How can a small protein hold on to a row of leucines surrounded by charged and polar groups? That is the problem posed by this site on a DUF721 domain-containing protein from Saganbacteria. Nothing here has been assayed: the structures and the effects on binding are all computed predictions.

The target sequence: MTELLKNIFCDSKLLKCLNGVLLWEKVVNKKIAKHTQAVKILNKVLYVVADSSVWAQELNFLKREIIDKINKEANEILVKDIRFKVGGLD

The starting design, an 89-residue minibinder: SAEEYIERIVNAKSSDEIRRLVRELLYSAGNLEEVLDEIKETALKMKAESPEAREKAKVIMHGTLATLQDMGPTRLMKEFVLFYKKYIQ

In silico complex, binder last:
């Protein structure tokens, strides 16, 4: 096996976390998805940008329910916490 | 130029070199979406060439995804993940 192939296993964690980021839009309702953007998962923390402080506060109250939905869909404990930041969506 | 970087990436001999060159290419891109399209096209060509070229294409795609996650263009990153899953992985 070439040296390039040996590094593919280390990348599986990256892909799993990126798939987890994609699950945000699947597990939240359309209104939440429209005002938010999941960015990354790092150390089992999902980072989400919300387009207003009101959205960030509201979603903080809902985060345990959202975490449970994400982990159920991923079929593993992928996320233990969600951190919200206020910012522009791209 | 993006073509010059892509040629160097395709000919790279290690994953570390690939990751470095991909990162330099993406951060220097004048039009990120166009560069990502060129990377997608290159990976498809490599997938068709040989099993070894296909594995190298995966390394290129993983390096691109890692860089996009750092840069933060969330829409483009999500589109690129979906392309990788559908056509390359």
């Amino acid at each position: 096996m070439t040296e390039l192939l040996k590094n593919i296993f280390c990348d599986s964690k990256l892909l799993k976390c990126l798939n987890g980021v994609l699950l945000w839009e699947k597990v939240v309702n359309k209104k939440i998805a429209k005002h938010t953007q999941a960015v990354k998962i790092l150390n089992k923390v999902l980072y989400v940008v919300a387009d207003s402080s009101v959205w960030a506060q509201e979603l903080n109250f809902l985060k345990r329910e959202i975490i449970d939905k994400i982990n159920k869909e991923a079929n593993e404990i992928l996320v233990k916490d969600i951190r919200f930041k206020v910012g522009g969506l791209d | 130029s993006a073509e010059e970087y892509i040629e160097r990436i395709v000919n790279a001999k290690s994953s570390d070199e690939i990751r470095r060159l991909v990162r330099e290419l993406l951060y220097s891109a004048g039009n990120l979406e166009e560069v990502l399209d060129e990377i997608k096209e290159t990976a498809l060509k490599m997938k068709a060439e040989s099993p070894e070229a296909r594995e190298k294409a995966k390394v290129i795609m993983h390096g691109t995804l890692a860089t996009l996650q750092d840069m933060g263009p969330t829409r483009l990153m999500k589109e690129f993940v979906l392309f990788y899953k559908k056509y390359i992985q």

Target residues are always identified as such; all others belong to the binder. At the start, helices 4 and 5 of the binder cover target L15, L18 and L22, while helix 2 meets target N7 and D11. Each variant is made from the best design so far, called the baseline, and replaces it only by outranking it.

How should the S15T, G72K variant rank against the baseline in predicted binding? Far below it. S15 hydrogen-bonds to target N7, and G72 lies in a loop that grazes target D90. Threonine keeps the hydroxyl but adds a methyl group, while lysine adds charge and restricts a flexible backbone. Either could disturb the fit, but the variant cannot be placed reliably on the target, so its new contacts are unknown.

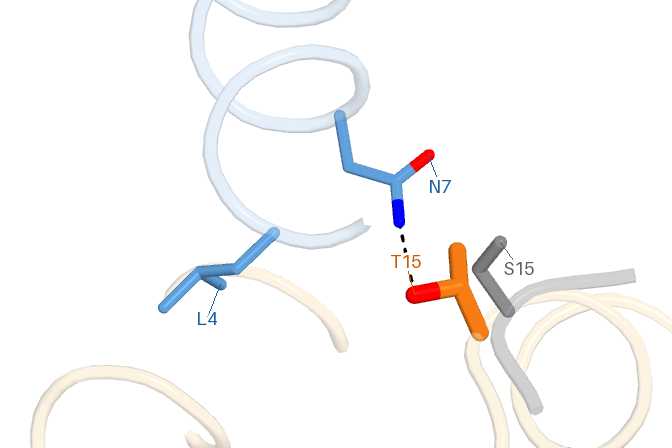
S15T is shown near target L4 and N7, with the old side chain gray, the new one orange and target residues blue. Each close-up shows one of several predicted models, with close polar atoms joined by dashes; the description keeps to bonds found in a majority of the models.

Is the R19F, K78R variant likely to gain or lose affinity? Likely to lose a great deal. R19 forms a salt bridge with target D11, and K78 forms one with target E25 while resting against target L22. Phenylalanine cannot pair with an acid, whereas arginine keeps the charge in a different shape. The missing charge is a plausible cause, though no dependable complex emerges to confirm it.

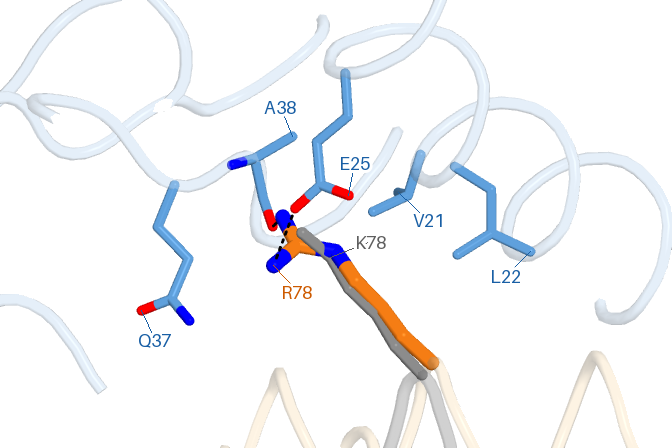
K78R is shown with target V21, L22 and E25.

S15E, H62P and R75Y: keep or toss? Toss; predicted binding worsens sharply. In the baseline, H62 hydrogen-bonds to target D11 and lies against target L15, S15 bonds to target N7, and R75 has a backbone hydrogen bond to target D90. The variant's placement is uncertain. Proline may disrupt helix 4, although the other changes could share the blame.

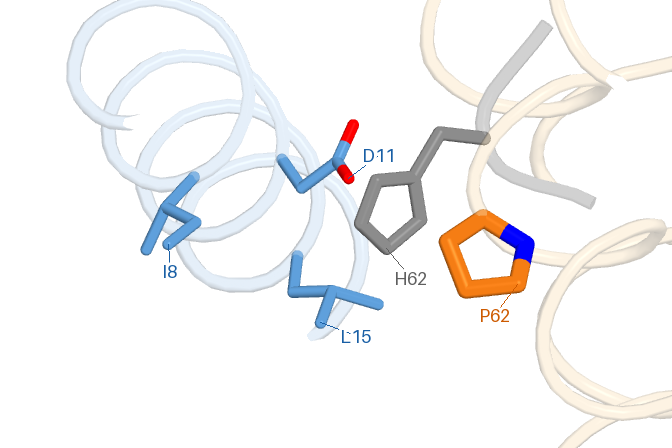
H62P is shown with target I8, D11 and L15.

Would S14F, P73I and K78L be a gain or a loss for binding? A large predicted loss. The loop residues contribute little directly: S14 has no lasting contact, and P73 only brushes target D90. Leucine at 78 might still cover target L22 but cannot pair with target E25. Losing that charge or the loop's rigid proline could explain why no clear binding arrangement appears.

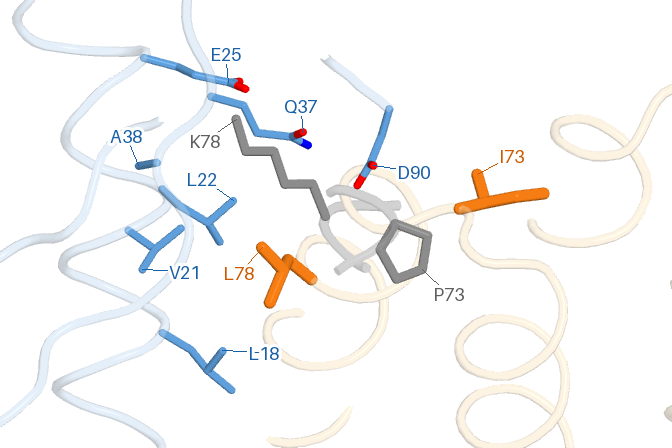
K78L and P73I are shown with target L22, E25 and D90.

What do A66S, P73A and M77L do to binding? They are predicted to weaken it greatly. M77 sits against target L18, while A66 and P73 only skim target L14 and D90, respectively. Removing proline may loosen the loop leading into helix 5, but without a trustworthy model of the new complex, the contacts do not identify a cause.

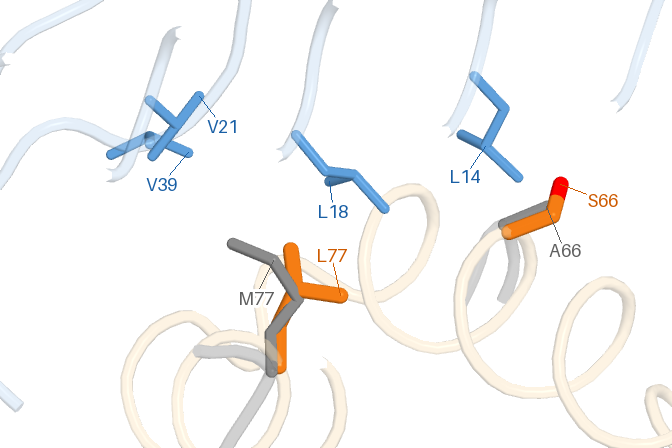
M77L and A66S are shown with target L14, L18 and V39.

Where should the V81T, Y84L variant rank against the baseline? Far below it in predicted binding. Both changes fall on helix 5, where V81 meets target L18 and L22 and Y84 covers target L15. Threonine puts a hydroxyl in a greasy neighborhood, and leucine lacks tyrosine's reach. The new contacts are unresolved, but poorer coverage of the leucines is a reasonable inference.

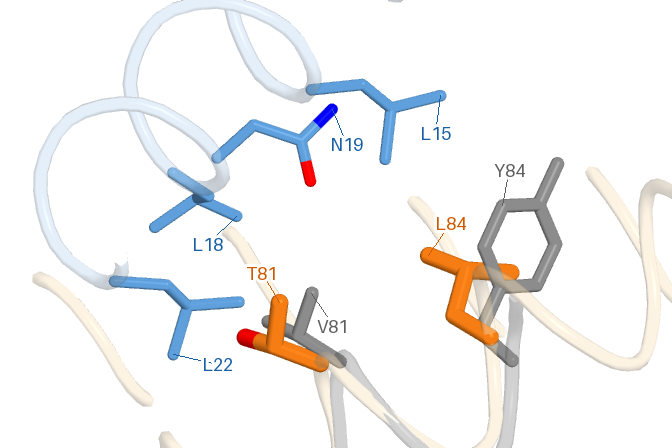
V81T and Y84L are overlaid on the baseline's pose beside target L15, L18 and L22.

Is the E55L, Q69W, M77I variant likely to gain or lose affinity? Likely to lose much of it. On helix 4, E55 has no regular partner and Q69 leans on target K40; on helix 5, M77 meets target L18. A bulky tryptophan or a branched isoleucine might crowd these surfaces, though the modelled complex is too uncertain to tell.

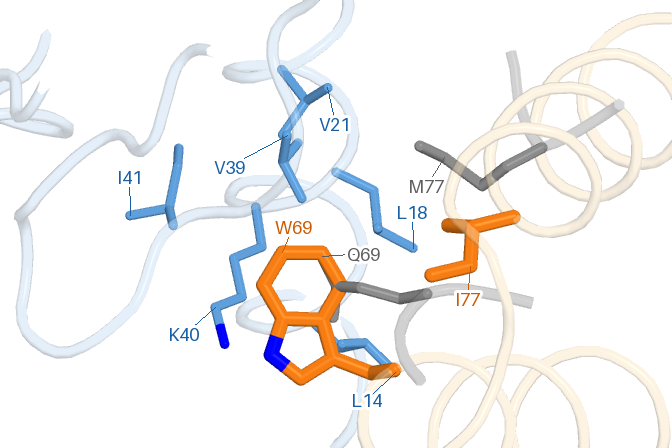
Q69W and M77I are shown with target L18, V39 and K40.

E55I and Y84A: keep or toss? Toss; predicted binding worsens. E55 has no persistent contact to give up, while alanine at 84 removes the ring that covers target L15. The ring is the more obvious suspect, although this variant also lacks a well-defined bound position.

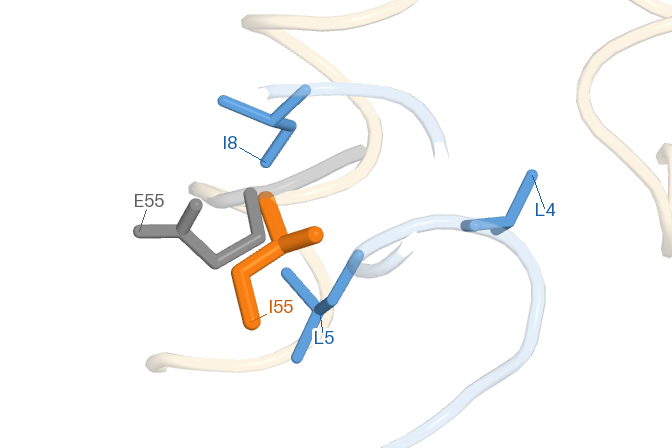
E55I is overlaid on the baseline's pose beside target L4, L5 and I8.

Would Q69D and K85E be a gain or a loss for binding? A heavy predicted loss. Q69 rests against target K40, and K85, on helix 5, hydrogen-bonds to target N19. Aspartate beside a lysine sounds attractive, but both replacements are shorter and may fail to reach their partners. No reliable arrangement is available to check that idea.

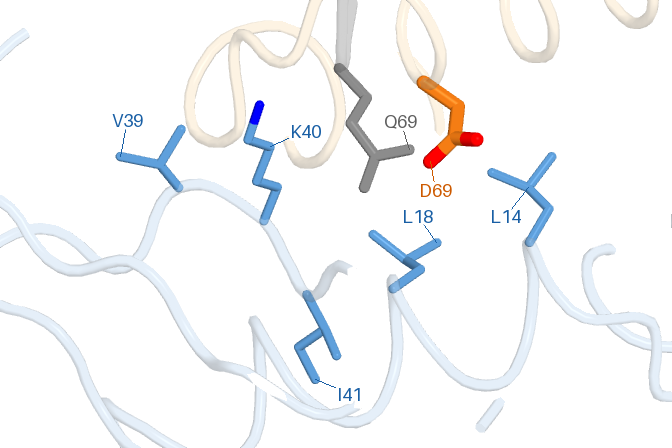
Q69D is shown with target V39, K40 and I41.

What do I18R, R19L and A66L do to binding? They weaken it in the prediction. I18 makes no sustained contact, R19 pairs with target D11, and A66 grazes target L14. Moving arginine one place along helix 2 turns it about a hundred degrees, so it may not restore the salt bridge. The larger residue at 66 could also interfere; the new contacts cannot be established.

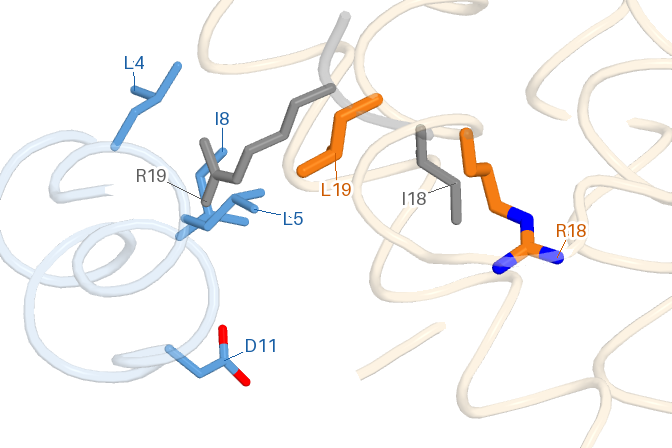
R19L and I18R are shown with target L4, I8 and D11.

How should the S15T, T74S variant rank in predicted binding? Far below the baseline. One change adds a methyl group beside the hydrogen bond to target N7; the other removes one from T74, which lies against target Q37 at the start of helix 5. Neither variant containing S15T settles into a clear position, which casts suspicion on that change without isolating it.

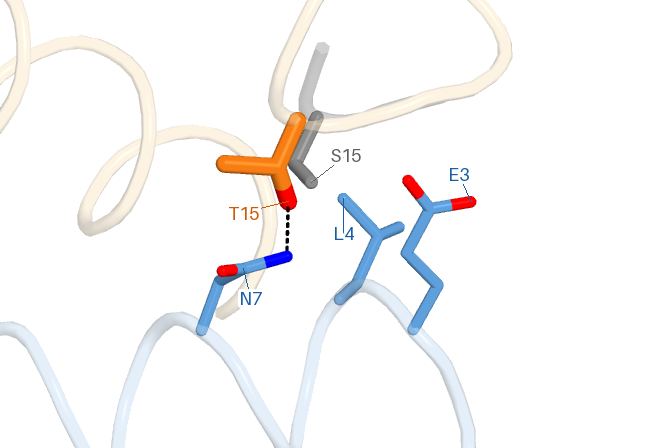
S15T is shown with target E3, L4 and N7.

Is the K13Q, V59F, L82I variant likely to gain or lose affinity? Likely neither; affinity probably holds. Loop position 13 stays out of contact. F59 reaches target L4 and I8, where valine had no regular contact, and I82 sits more fully against target L22. These added nonpolar contacts bring no evident benefit, for reasons the structure leaves unclear, and the baseline stays.

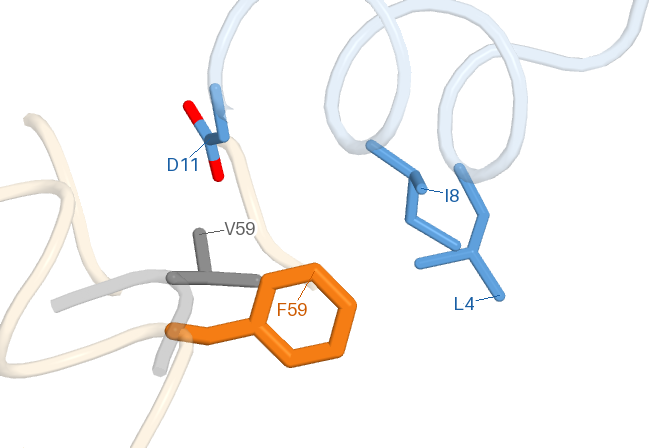
V59F is shown with target L4, I8 and D11.

H62L and T74V: keep or toss? Keep; predicted binding improves greatly, and this variant becomes the baseline. L62 gives up histidine's hydrogen bond but still lies against target D11 and L15. V74 trades a hydroxyl for a methyl group, retains the contact with target Q37 and the backbone hydrogen bond to target D90, and adds target V39. Elsewhere, S15 gains a hydrogen bond to the backbone of target E3, and E52 meets target M1. A better match to nonpolar neighbors is a plausible explanation, but neither change can be credited alone.

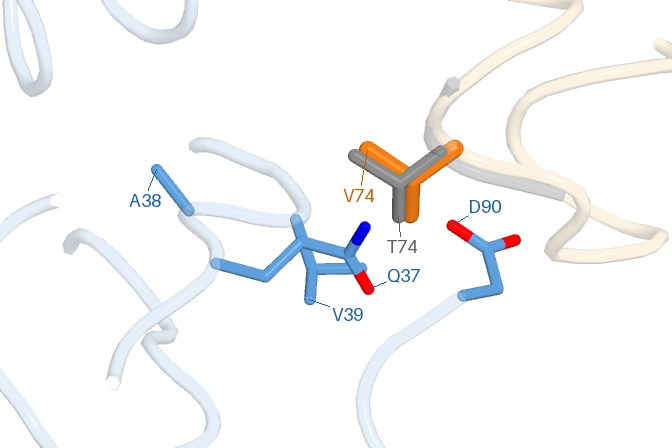
T74V is shown with target Q37, V39 and D90.

Would R19T, E55I and V74A be a gain or a loss for binding? A large predicted loss. Threonine cannot keep the salt bridge to target D11, and alanine is probably too small to span target Q37 and V39. E55, which touches target M1 in this baseline, is also replaced. With the variant's placement in doubt, any of these could matter.

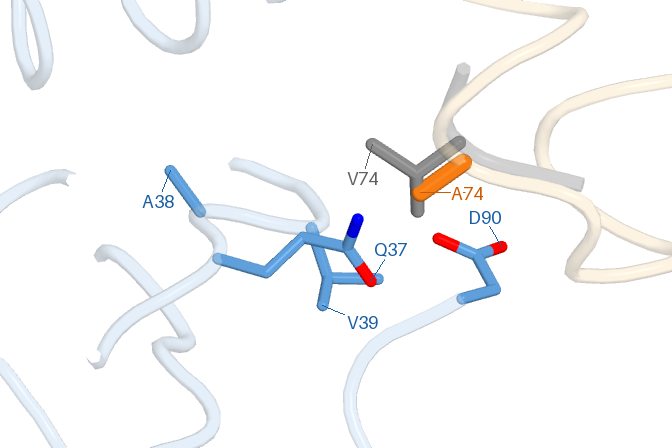
V74A is shown with target Q37, V39 and D90.

What do R19M, L62Y and Y84A do to binding? They are predicted to weaken it severely. M19 loses hold of target D11. Y62 lies against target C10, D11 and L14 but leaves target L15, which A84 now scarcely reaches, and V74 parts from target V39. Uncovering that leucine while breaking a salt bridge could well account for the decline.

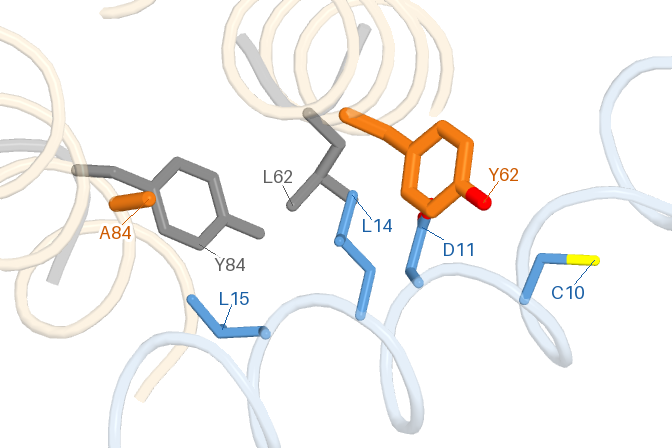
L62Y and Y84A are shown with target C10, D11, L14 and L15.

Where should the T42Q, A66S, V81F variant rank in predicted binding? Above the baseline, so all three changes are carried forward. Position 42, on helix 3, remains out of contact, and S66 only brushes target L14, as alanine did. V81 covered target L18 and L22; F81 covers both and extends to target L15 and N19. Its broad ring is the likeliest source of the gain, though it is not tested alone.

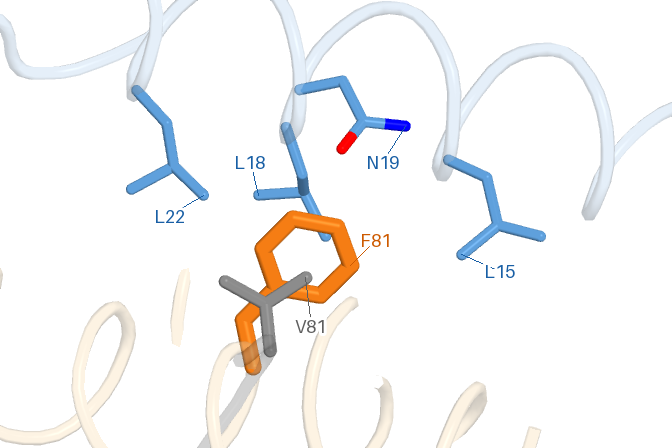
V81F is shown with target L15, L18, N19 and L22.

Is the L65I, Y84L variant likely to gain or lose affinity? Likely to lose a great deal. On helix 4, I65 preserves leucine's contact with target L18. L84, however, hardly reaches target L15, and V74 no longer rests against target D90. Every variant lacking Y84 has fared worse, suggesting that its reach matters, although another change always accompanies its removal.

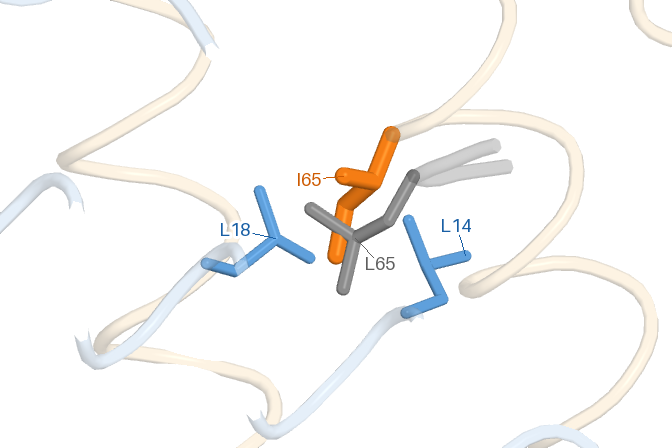
L65I is shown with target L14 and L18.

L36A and E79S: keep or toss? Either; predicted binding is about the same, and the baseline stays. Neither position, on helices 3 and 5 respectively, engages the target before or after. V59 picks up target L4 and L62 picks up target L14, but these indirect adjustments appear to count for little.

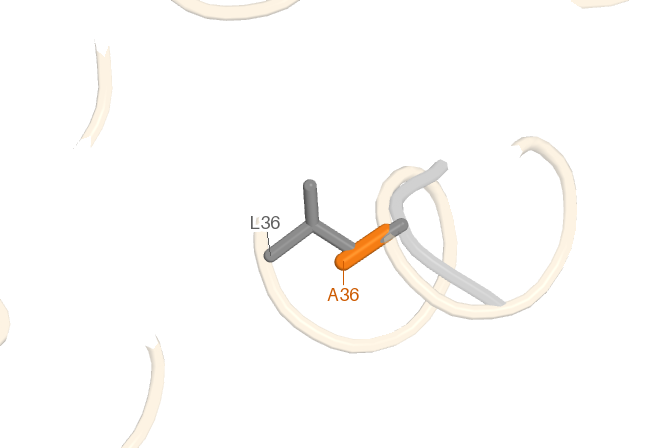
L36A is shown with no target residue near enough to be drawn.

Would E33R, M77L and E79S be a gain or a loss for binding? Neither, by prediction, so they are not adopted. Positions 33 and 79 remain without partners, and L77 covers target L18 as methionine did. Since M77L and A66S both appear tolerated, P73A becomes the leading suspect in the earlier variant combining all three, although that variant had a different baseline.

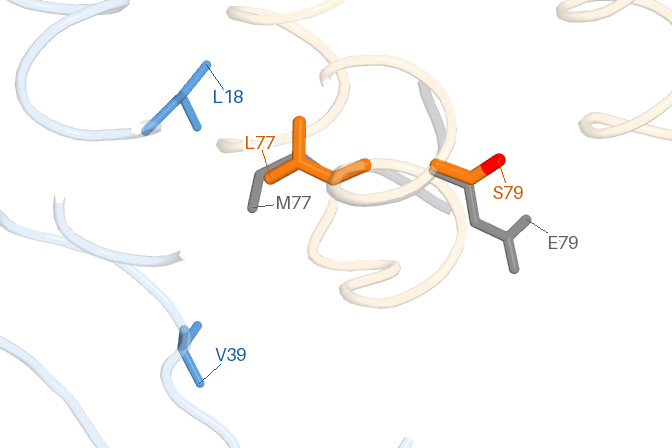
M77L and E79S are shown with target L18 and V39.

The best design overall carries T42Q, H62L, A66S, T74V and V81F, and is predicted to bind far better than the start.

Its sequence: SAEEYIERIVNAKSSDEIRRLVRELLYSAGNLEEVLDEIKEQALKMKAESPEAREKAKVIMLGTLSTLQDMGPVRLMKEFFLFYKKYIQ

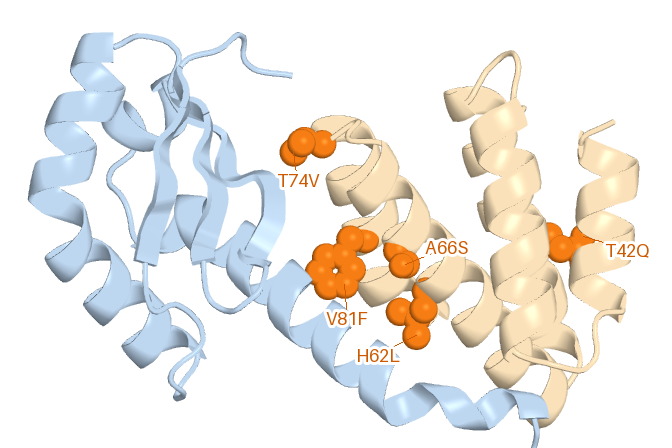
The final complex is shown with the target pale blue, the binder pale orange and side chains that differ from the start as orange spheres.

For this target, the predictions favor broad nonpolar coverage of target L15, L18 and L22: leucine at 62 and 65, methionine or leucine at 77, phenylalanine at 81 and tyrosine at 84. Valine at 74 extends that surface to target Q37 and V39. Around it, they favor keeping the polar partnerships: R19 with target D11, K78 with target E25, S15 with target N7 and K85 with target N19.

Because the changes come in groups, the warnings are inferences. The predictions disfavor variants that shorten Y84, remove the positive charge at 19 or 78, shrink position 74, put proline or tyrosine at 62, or disturb the G72 and P73 loop. Extra contacts alone do not ensure a predicted gain; the favored binder fits nonpolar side chains to the target's leucines and neighboring strand while leaving the surrounding salt bridges intact.